# Refining a minibinder against an EF-hand domain-containing protein

The starting design was a 69-residue minibinder modelled against an EF-hand domain-containing protein from Macrostomum lignano.

Target sequence: MEAFKEAWFAIDTQGKLQISAEDLQAYMQKNNYDESFVNKWLNLFDEDKSGTIELEEFCDVLGLNYKETMSEVREKAASGGMPNGVVVVYAEMELSWQIKIAQLCLEGLRVNKKTKDVPIWVKKKADEMYGRLWHLVLLNGQFWCDFGYAPGHAFIFKFEKHIFLIWKTPLP

Starting design: SDEEELARLKRLLRRTTNPRERRRLRRMIDILEEIIRNKERRRRARRALRNYHRRYGGSDYYYLRMHYQ

Predicted structure:
């Protein structure tokens, strides 16, 4: 049932222990699911037709332990999902890694007073935590780019006025 | 894996006689199949982007050329 739990974690990023039809619609659109996919989820999990799927209902239908699953949802929410206000520009990267990188970049903005220190700090942390060799550009405005990157390791996003270009290359 | 779980649910459906339980299992199977297809569609899109792929110094590289306004 990991595929179902992964979907729940990606939708219920705040750990509310419930998801609405609107939450499902946004997730399904973002992930290019057929528009009928929302109804399939509701038909399976929302028997009382409240328009909201409670985690308890989800677990009951799937035969999952509610207490364990609730703890997992809360742990994922405590670590956070994709930060609010992040706009993905380009992603050749798994979603879980996009979330980790975005969170790290936003932490960099929080803990560094000077903008010039942000890319230095984030690059250092990424190399330490995720292995070398990471590259990062922080900019505000228009750009052209042309760079090579290790497969699955390129991510560009906007947060407020900031644009982060992040990629990894193989070690020389 | 998702495929192993799909196979397990299909086997369970074959053994299940309760109409309500069978309906629930069919819905679970349908959703899981669509998740698997969607993951494969995304993998195929990534393979199509390999038209920009070059091998250099014994390592594989993808390339991004982009204009952001």
């Amino acid at each position: 049932m990991e595929a179902f739990k992964e979907a729940w974690f990606a939708i219920d990023t705040q750990g509310k222990l419930q998801i609405s039809a609107e939450d499902l619609q946004a997730y399904m659109q973002k992930n290019n699911y057929d528009e009928s996919f929302v109804n399939k989820w509701l038909n399976l999990f929302d028997e009382d037709k409240s328009g909201t799927i409670e985690l308890e209902e989800f677990c009951d239908v799937l035969g999952l332990n509610y207490k364990e699953t609730m703890s997992e949802v809360r742990e994922k929410a405590a670590s956070g999902g994709m930060p609010n206000g992040v706009v993905v520009v380009y992603a050749e990267m798994e979603l879980s890694w996009q979330i980790k990188i975005a969170q790290l970049c936003l932490e960099g903005l929080r803990v560094n007073k000077k903008t010039k220190d942000v890319p230095i700090w984030v690059k250092k942390k990424a190399d330490e935590m995720y292995g070398r060799l990471w590259h990062l550009v922080l900019l505000n405005g228009q750009f052209w780019c042309d760079f090579g990157y290790a497969p699955g390791h390129a991510f560009i996003f906007k947060f407020e006025k900031h644009i982060f270009l992040i990629w990894k290359t193989p070690l020389p | 894996s998702d495929e192993e779980e799909l196979a397990r649910l299909k086997r369970l459906l074959r053994r299940t006689t309760n109409p309500r339980e069978r309906r629930r299992l069919r819905r679970m199977i349908d959703i899981l199949e669509e998740i698997i297809r969607n993951k494969e569609r995304r993998r195929r899109a990534r393979r199509a982007l390999r038209n920009y792929h070059r091998r250099y110094g014994g390592s594989d590289y993808y390339y991004l050329r982009m204009h952001y306004q």

All structures and outcomes described here are computed predictions, and none was tested experimentally.

The binder rested on two surfaces. Its second helix laid Met28, Ile31 and Leu32 against a hydrophobic patch on the target's helices, flanked by salt bridges. Its second strand paired with a target strand, with Tyr62, Leu64, Met66 and Tyr68 making backbone hydrogen bonds to target Tyr149, Phe147, Cys145 and Phe143, respectively. Each round made substitutions in the incumbent, the best binder so far.

1. The first round combined L49F, D60P and H67E. Leu49 grazed target Tyr90, Asp60 brushed residues around target Pro151 and Pro170, and His67 lay against target Trp144. Under these substitutions, predicted affinity did not appreciably move, and the incumbent stayed. Phe49 found no steady partner, while Pro60 and Glu67 kept their predecessors' contacts, which may explain the indifference.

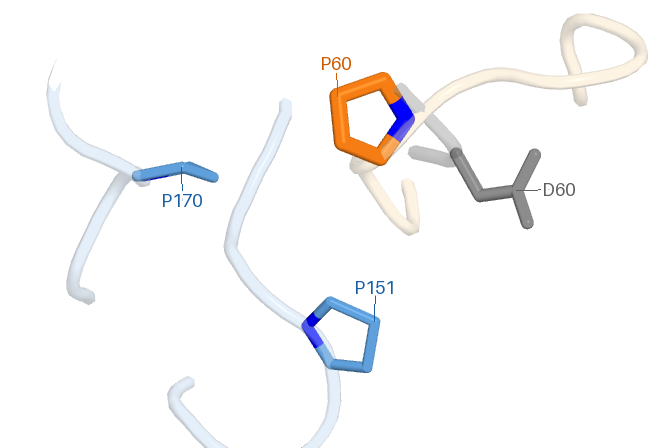
D60P is shown near target Pro151 and Pro170, with the old side chain gray, the new one orange and target residues blue. These views use one predicted model apiece and draw its polar contacts as dashes; a bond that most other predictions lack is treated as absent in the text.

2. Next came I31Q, R41Y, Y62L and Y68Q. Ile31 nestled among target Phe4, Phe37, Lys40, Trp41 and Leu44, and Arg41 grazed target Asn32. Tyr62 touched target Glu92, Tyr149 and Pro151, and Tyr68 touched target Val89, Phe143 and Ile163. The variant was expected to bind more weakly than the incumbent and was dropped. It could not be placed reliably on the target. Polar glutamines in hydrophobic sites were a plausible cause, though no substitution was isolated.

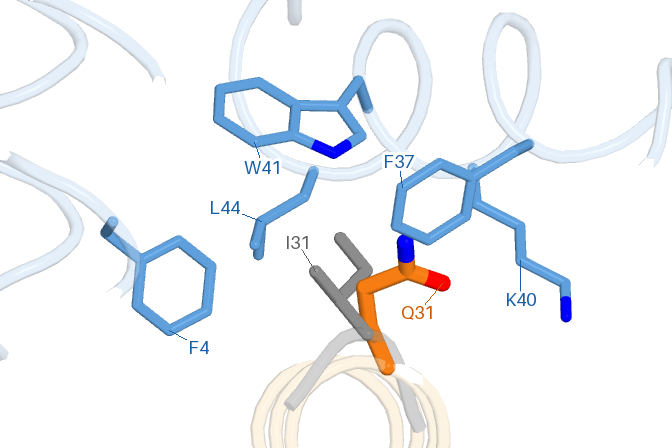
I31Q is overlaid on the earlier pose among target Phe4, Phe37, Lys40, Trp41 and Leu44.

3. I31H and H67M changed the isoleucine in the helical patch and the histidine beside target Trp144. The pair was predicted to be detrimental to binding and was discarded. Again the binding geometry was uncertain. Both replacements of Ile31 were more polar, suggesting that its aromatic surroundings favored a hydrocarbon side chain, although neither was tried alone.

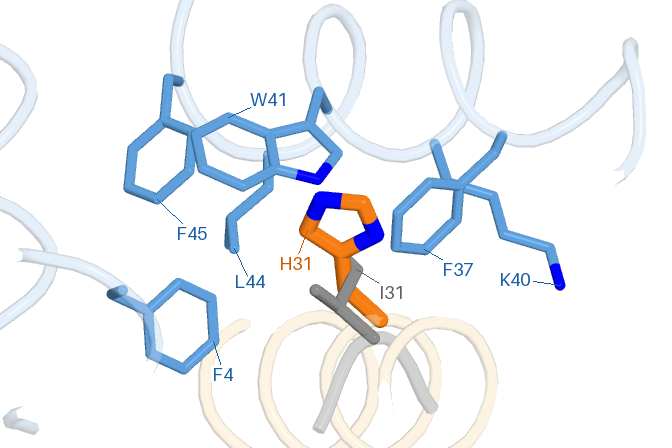
I31H is overlaid on the earlier pose near target Phe4, Phe37, Trp41, Leu44 and Phe45.

4. Y63R and M66V altered the pairing strand, where Tyr63 touched target Phe147 and Gly148 and Met66 touched target Phe143. Computed affinity held roughly steady, so neither was kept. Arg63 traded the tyrosine's packing for a salt bridge to target Asp146. Val66, a branched residue suited to strands, preserved the backbone bond and touched target Phe143 and Cys145.

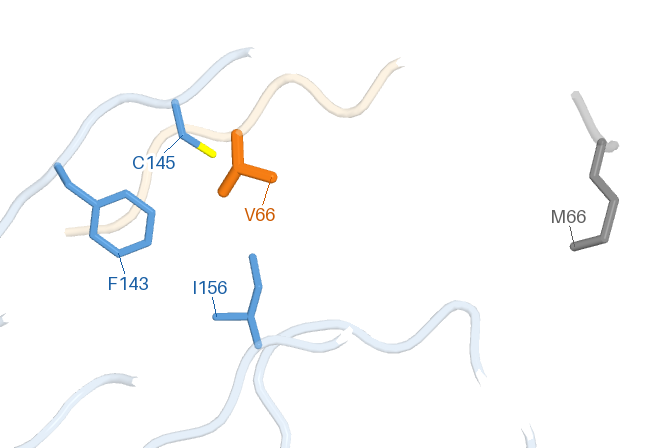
M66V is shown with target Phe143, Cys145 and Ile156, the old binder overlaid on the new pose.

5. This round introduced L12M, R27G, R42D and D60P. Leu12 had no steady partner and Asp60 only glancing ones. Arg27 touched target Leu44 and bonded to the backbone of target Asn43, while Arg42 hydrogen-bonded to target Asn31. The variant was predicted to bind more strongly and became the incumbent. Both hydrogen bonds disappeared, Met12 and Pro60 made little or no contact, and binder Arg24 gained a bond to the backbone of target Val61. These contacts did not readily explain the gain.

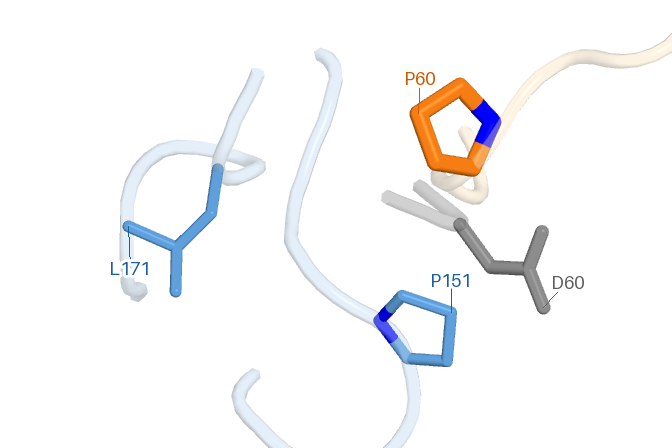
D60P is shown beside target Pro151 and Leu171.

6. R24N, G27L and K39S followed in the second helix. Arg24 held target Val61, Gly27 grazed target Leu44, and Lys39 formed a salt bridge with target Glu6. The set was modelled as detrimental to binding and was dropped. Asn24 and Leu27 both reached target Leu44, but Ser39 had no steady partner. The new packing perhaps failed to repay the lost hydrogen bond and salt bridge.

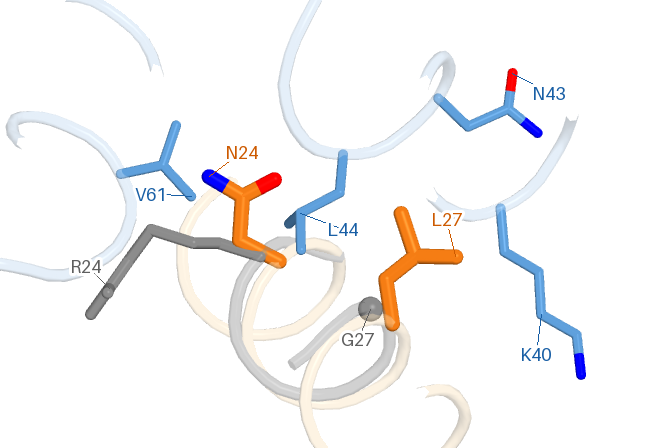
R24N and G27L are shown with target Lys40, Asn43, Leu44 and Val61, the old binder overlaid on the new pose.

7. E34D, N38K and L49F were tried together. Glu34 touched target Tyr33 and Phe37 and paired with target Lys40. Asn38 touched target Tyr33 and bonded to the backbone of target Asn31, while Leu49 lacked steady contact. Predicted affinity moved upward, and all three were carried forward. Binder Asp34 kept the salt bridge, Lys38 both packed against and hydrogen-bonded to target Asn31, and Phe49 remained unengaged. Lysine's longer reach may have helped, but its share could not be separated.

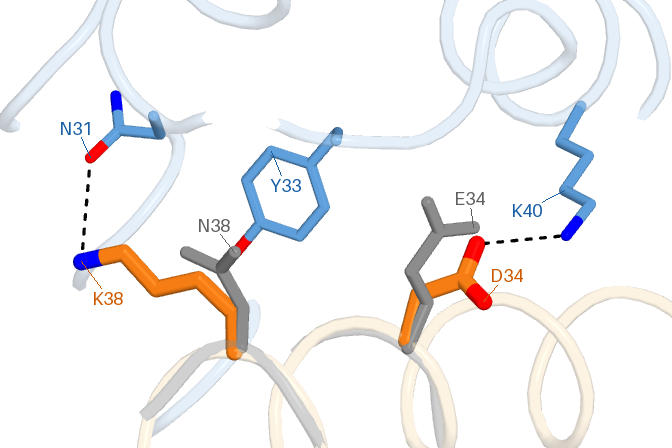
E34D and N38K are shown with target Asn31, Tyr33 and Lys40, the old binder overlaid on the new pose.

8. H53R, M66V, H67E and Y68F changed both strands. His53 had no steady partner, while Met66, His67 and Tyr68 lay along target residues Phe143 to Cys145. The variant was expected to bind on par with the incumbent, which stayed. Arg53 remained unengaged and strand pairing survived. Phe68 reproduced the tyrosine's contacts, suggesting that the hydroxyl mattered little.

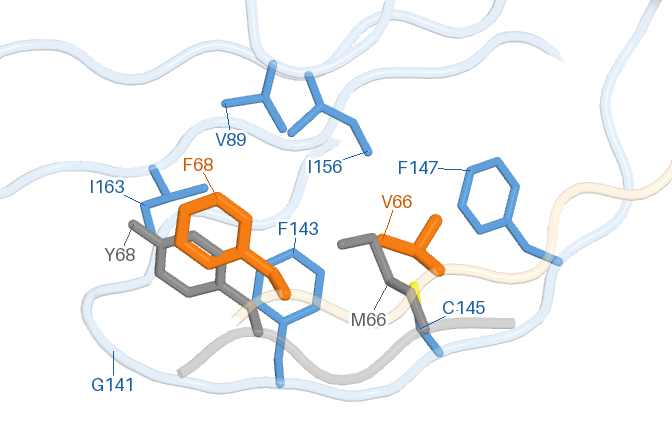
Y68F and M66V are shown near target Val89, Phe143, Cys145, Ile156 and Ile163.

9. Y63R, M66V, H67R and Q69N came next. Tyr63 touched target Gly148, Met66 target Phe143 and Cys145, and His67 target Trp144, while Gln69 skimmed target Gln142. The combination was predicted to be neutral for binding and was not adopted. Arg63 again paired with target Asp146, and Val66 added target Tyr90 and Ile156. Arg67 lay against target Trp144 as glutamate had, implying little preference for charge there.

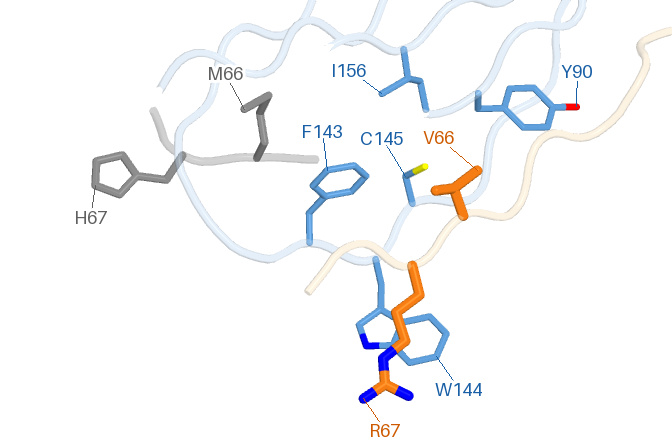
M66V and H67R are shown with target Tyr90, Phe143, Trp144, Cys145 and Ile156, the old binder overlaid on the new pose.

10. A45F and N51F replaced residues in the second helix and first strand, neither in steady contact with the target. Under this pair, predicted affinity moved sharply upward, giving a new incumbent. Phe45 packed against target Val89, Lys158 and Ile163, and Phe51 against target Val89 and Tyr90. Binder Asp42 and Arg46 also gained contacts along target Val87 to Val89. The rings probably covered hydrophobic sheet surface beyond the reach of the smaller residues, though their separate contributions were unknown.

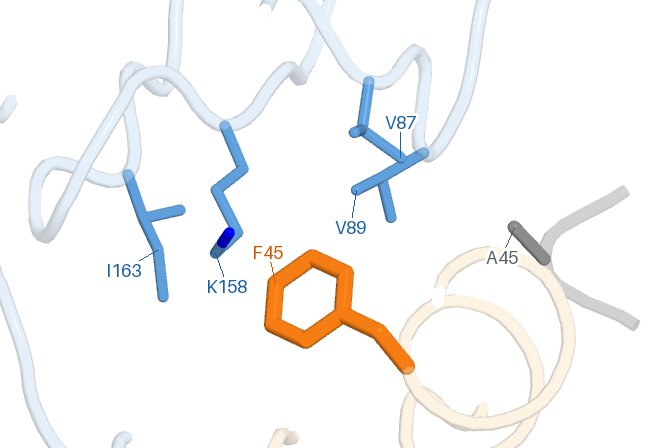
A45F is shown with target Val87, Val89, Lys158 and Ile163, the old binder overlaid on the new pose.

11. H53R and H67E were then paired. His53 now hydrogen-bonded to target Glu92 and Tyr149, and His67 still touched target Trp144. The variant was expected to match the incumbent in binding and was set aside. Glu67 kept its contact, and Arg53 formed a salt bridge with target Glu92, apparently an even trade for the hydrogen bonds.

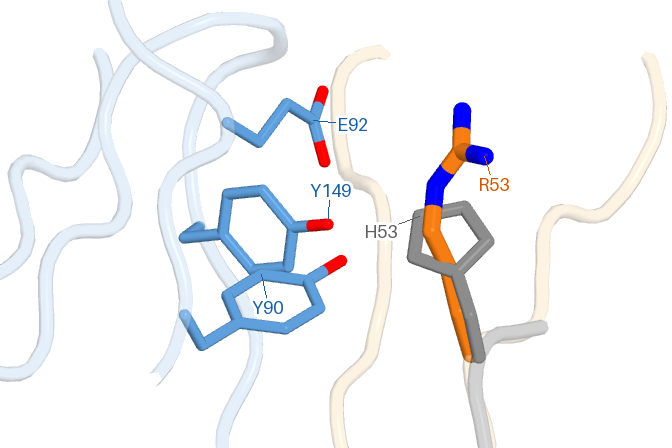
H53R is shown beside target Tyr90, Glu92 and Tyr149.

12. Y63R, M66V, H67E and Y68F revisited the pairing strand. Tyr63 and His67 touched target Gly148 and Trp144, respectively. Met66 reached target Phe143, Cys145, Ile156 and Leu165, and Tyr68 target Gly141, Phe143 and Ile163. The set was computed to be neutral for binding, leaving the incumbent unchanged. Val66 lost target Leu165, but most packing persisted. Arg63 gained a salt bridge to target Asp146 as binder Arg54 lost its own, so these changes may have cancelled.

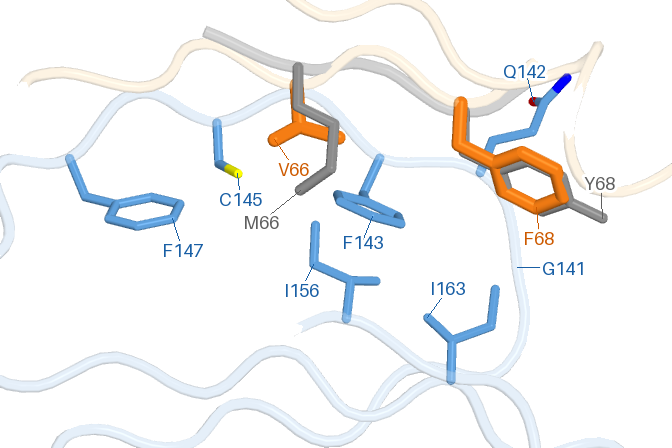
M66V and Y68F are shown near target Gly141, Phe143, Cys145, Ile156 and Ile163.

13. H53R and M66V replaced the histidine bonded to target Glu92 and Tyr149 and the methionine on the target's sheet. Modelled affinity stayed about level, and neither was retained. Arg53 engaged both of the histidine's partners, and Val66 kept all the methionine's except target Leu165. Each seemed an adequate stand-in.

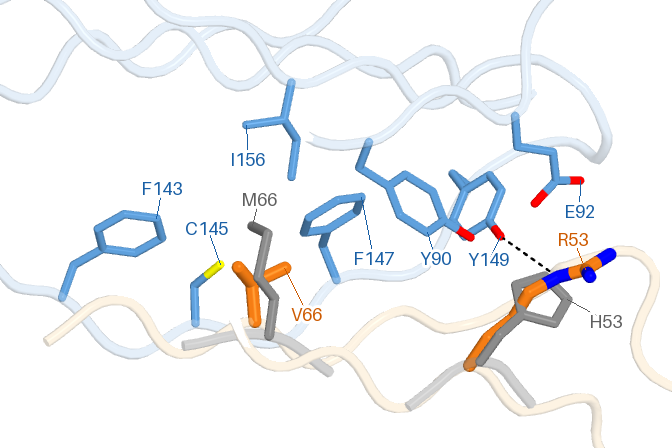
M66V and H53R are shown near target Glu92, Phe143, Cys145, Tyr149 and Ile156.

14. F49A and Y61R changed two loop residues. Phe49 by now lay against target Val89, Phe143 and Ile163, and Tyr61 against target Gly148, Tyr149, Thr169 and Pro170. The variant was predicted to bind far more weakly than the incumbent and was rejected. Ala49 made no steady contact, Arg61 kept only target Pro170, and binder Phe45 lost target Val89 and Ile163. Losing either ring could have been responsible, with Phe49 possibly also supporting Phe45.

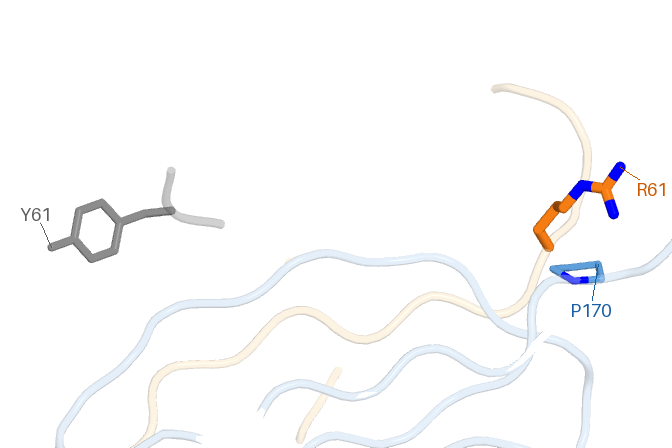
Y61R is shown beside target Pro170, the old binder overlaid on the new pose.

15. This round combined R23L, R46K, F51Y and P60F. Arg46 touched target Val88 and Val89, and Phe51 target Val89 and Tyr90. Arg23 had no steady partner, and Pro60 grazed target Tyr149 and Pro151. The set was predicted to be highly detrimental to binding and was dropped. Leu23 and Phe60 made little or no contact, Lys46 and Tyr51 disengaged, and binder Asp42 and Phe45 lost packing too. A hydroxyl on a hydrophobic surface, or lysine's shorter reach, may have unsettled the cluster.

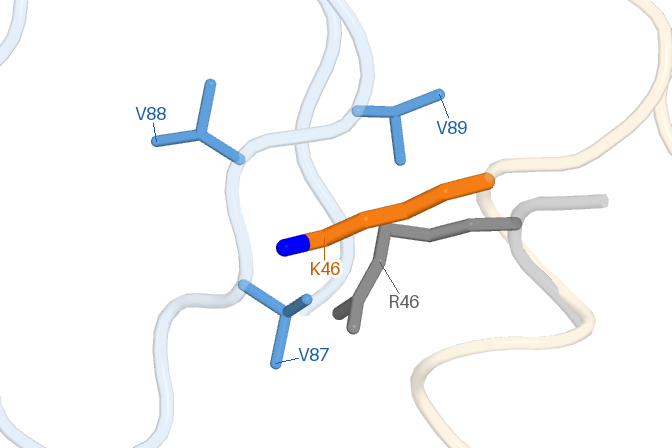
R46K is shown beside target Val87, Val88 and Val89.

The best design overall emerged in round 10 and carried L12M, R27G, E34D, N38K, R42D, A45F, L49F, N51F and D60P. It was predicted to bind far better than the start, with a confidently modelled interface.

Final design: SDEEELARLKRMLRRTTNPRERRRLRGMIDILEDIIRKKERDRRFRRAFRFYHRRYGGSPYYYLRMHYQ

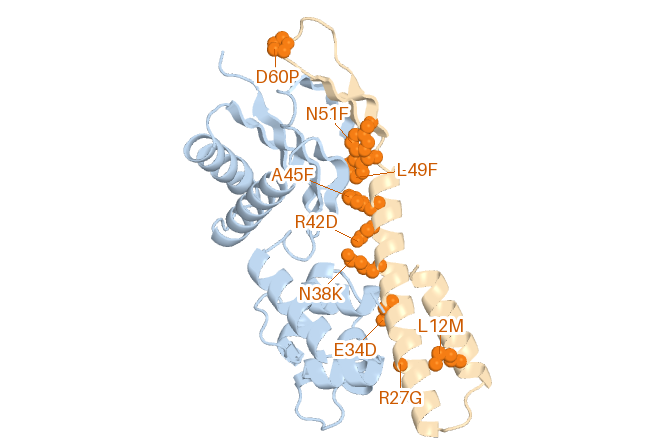
The final complex is shown with the target pale blue, the binder pale orange and side chains that differ from the start as orange spheres.

The predictions favored a binder that covered three target surfaces. On the helical patch, they favored hydrophobic side chains at binder positions 28, 31 and 32, bordered by polar contacts from Arg24, Asp34, Lys38 and Lys39. Along the target's pairing strand, they favored backbone bonds from binder positions 62, 64, 66 and 68, each aromatic or aliphatic, with Tyr61 alongside. On the sheet around target Val89, Tyr90 and Ile163, where the largest gain arose, they favored phenylalanines at binder positions 45, 49 and 51, with Arg46 nearby.

The changes to avoid, each inferred from combined substitutions, were polar residues at binder position 31, loss of the rings at 49, 61, 62 or 68, short replacements for Arg24 and Lys39, and even conservative changes at 46 and 51. Arginine at 53 or 63, valine at 66, either charge at 67 and phenylalanine at 68 appeared tolerated but brought no predicted gain.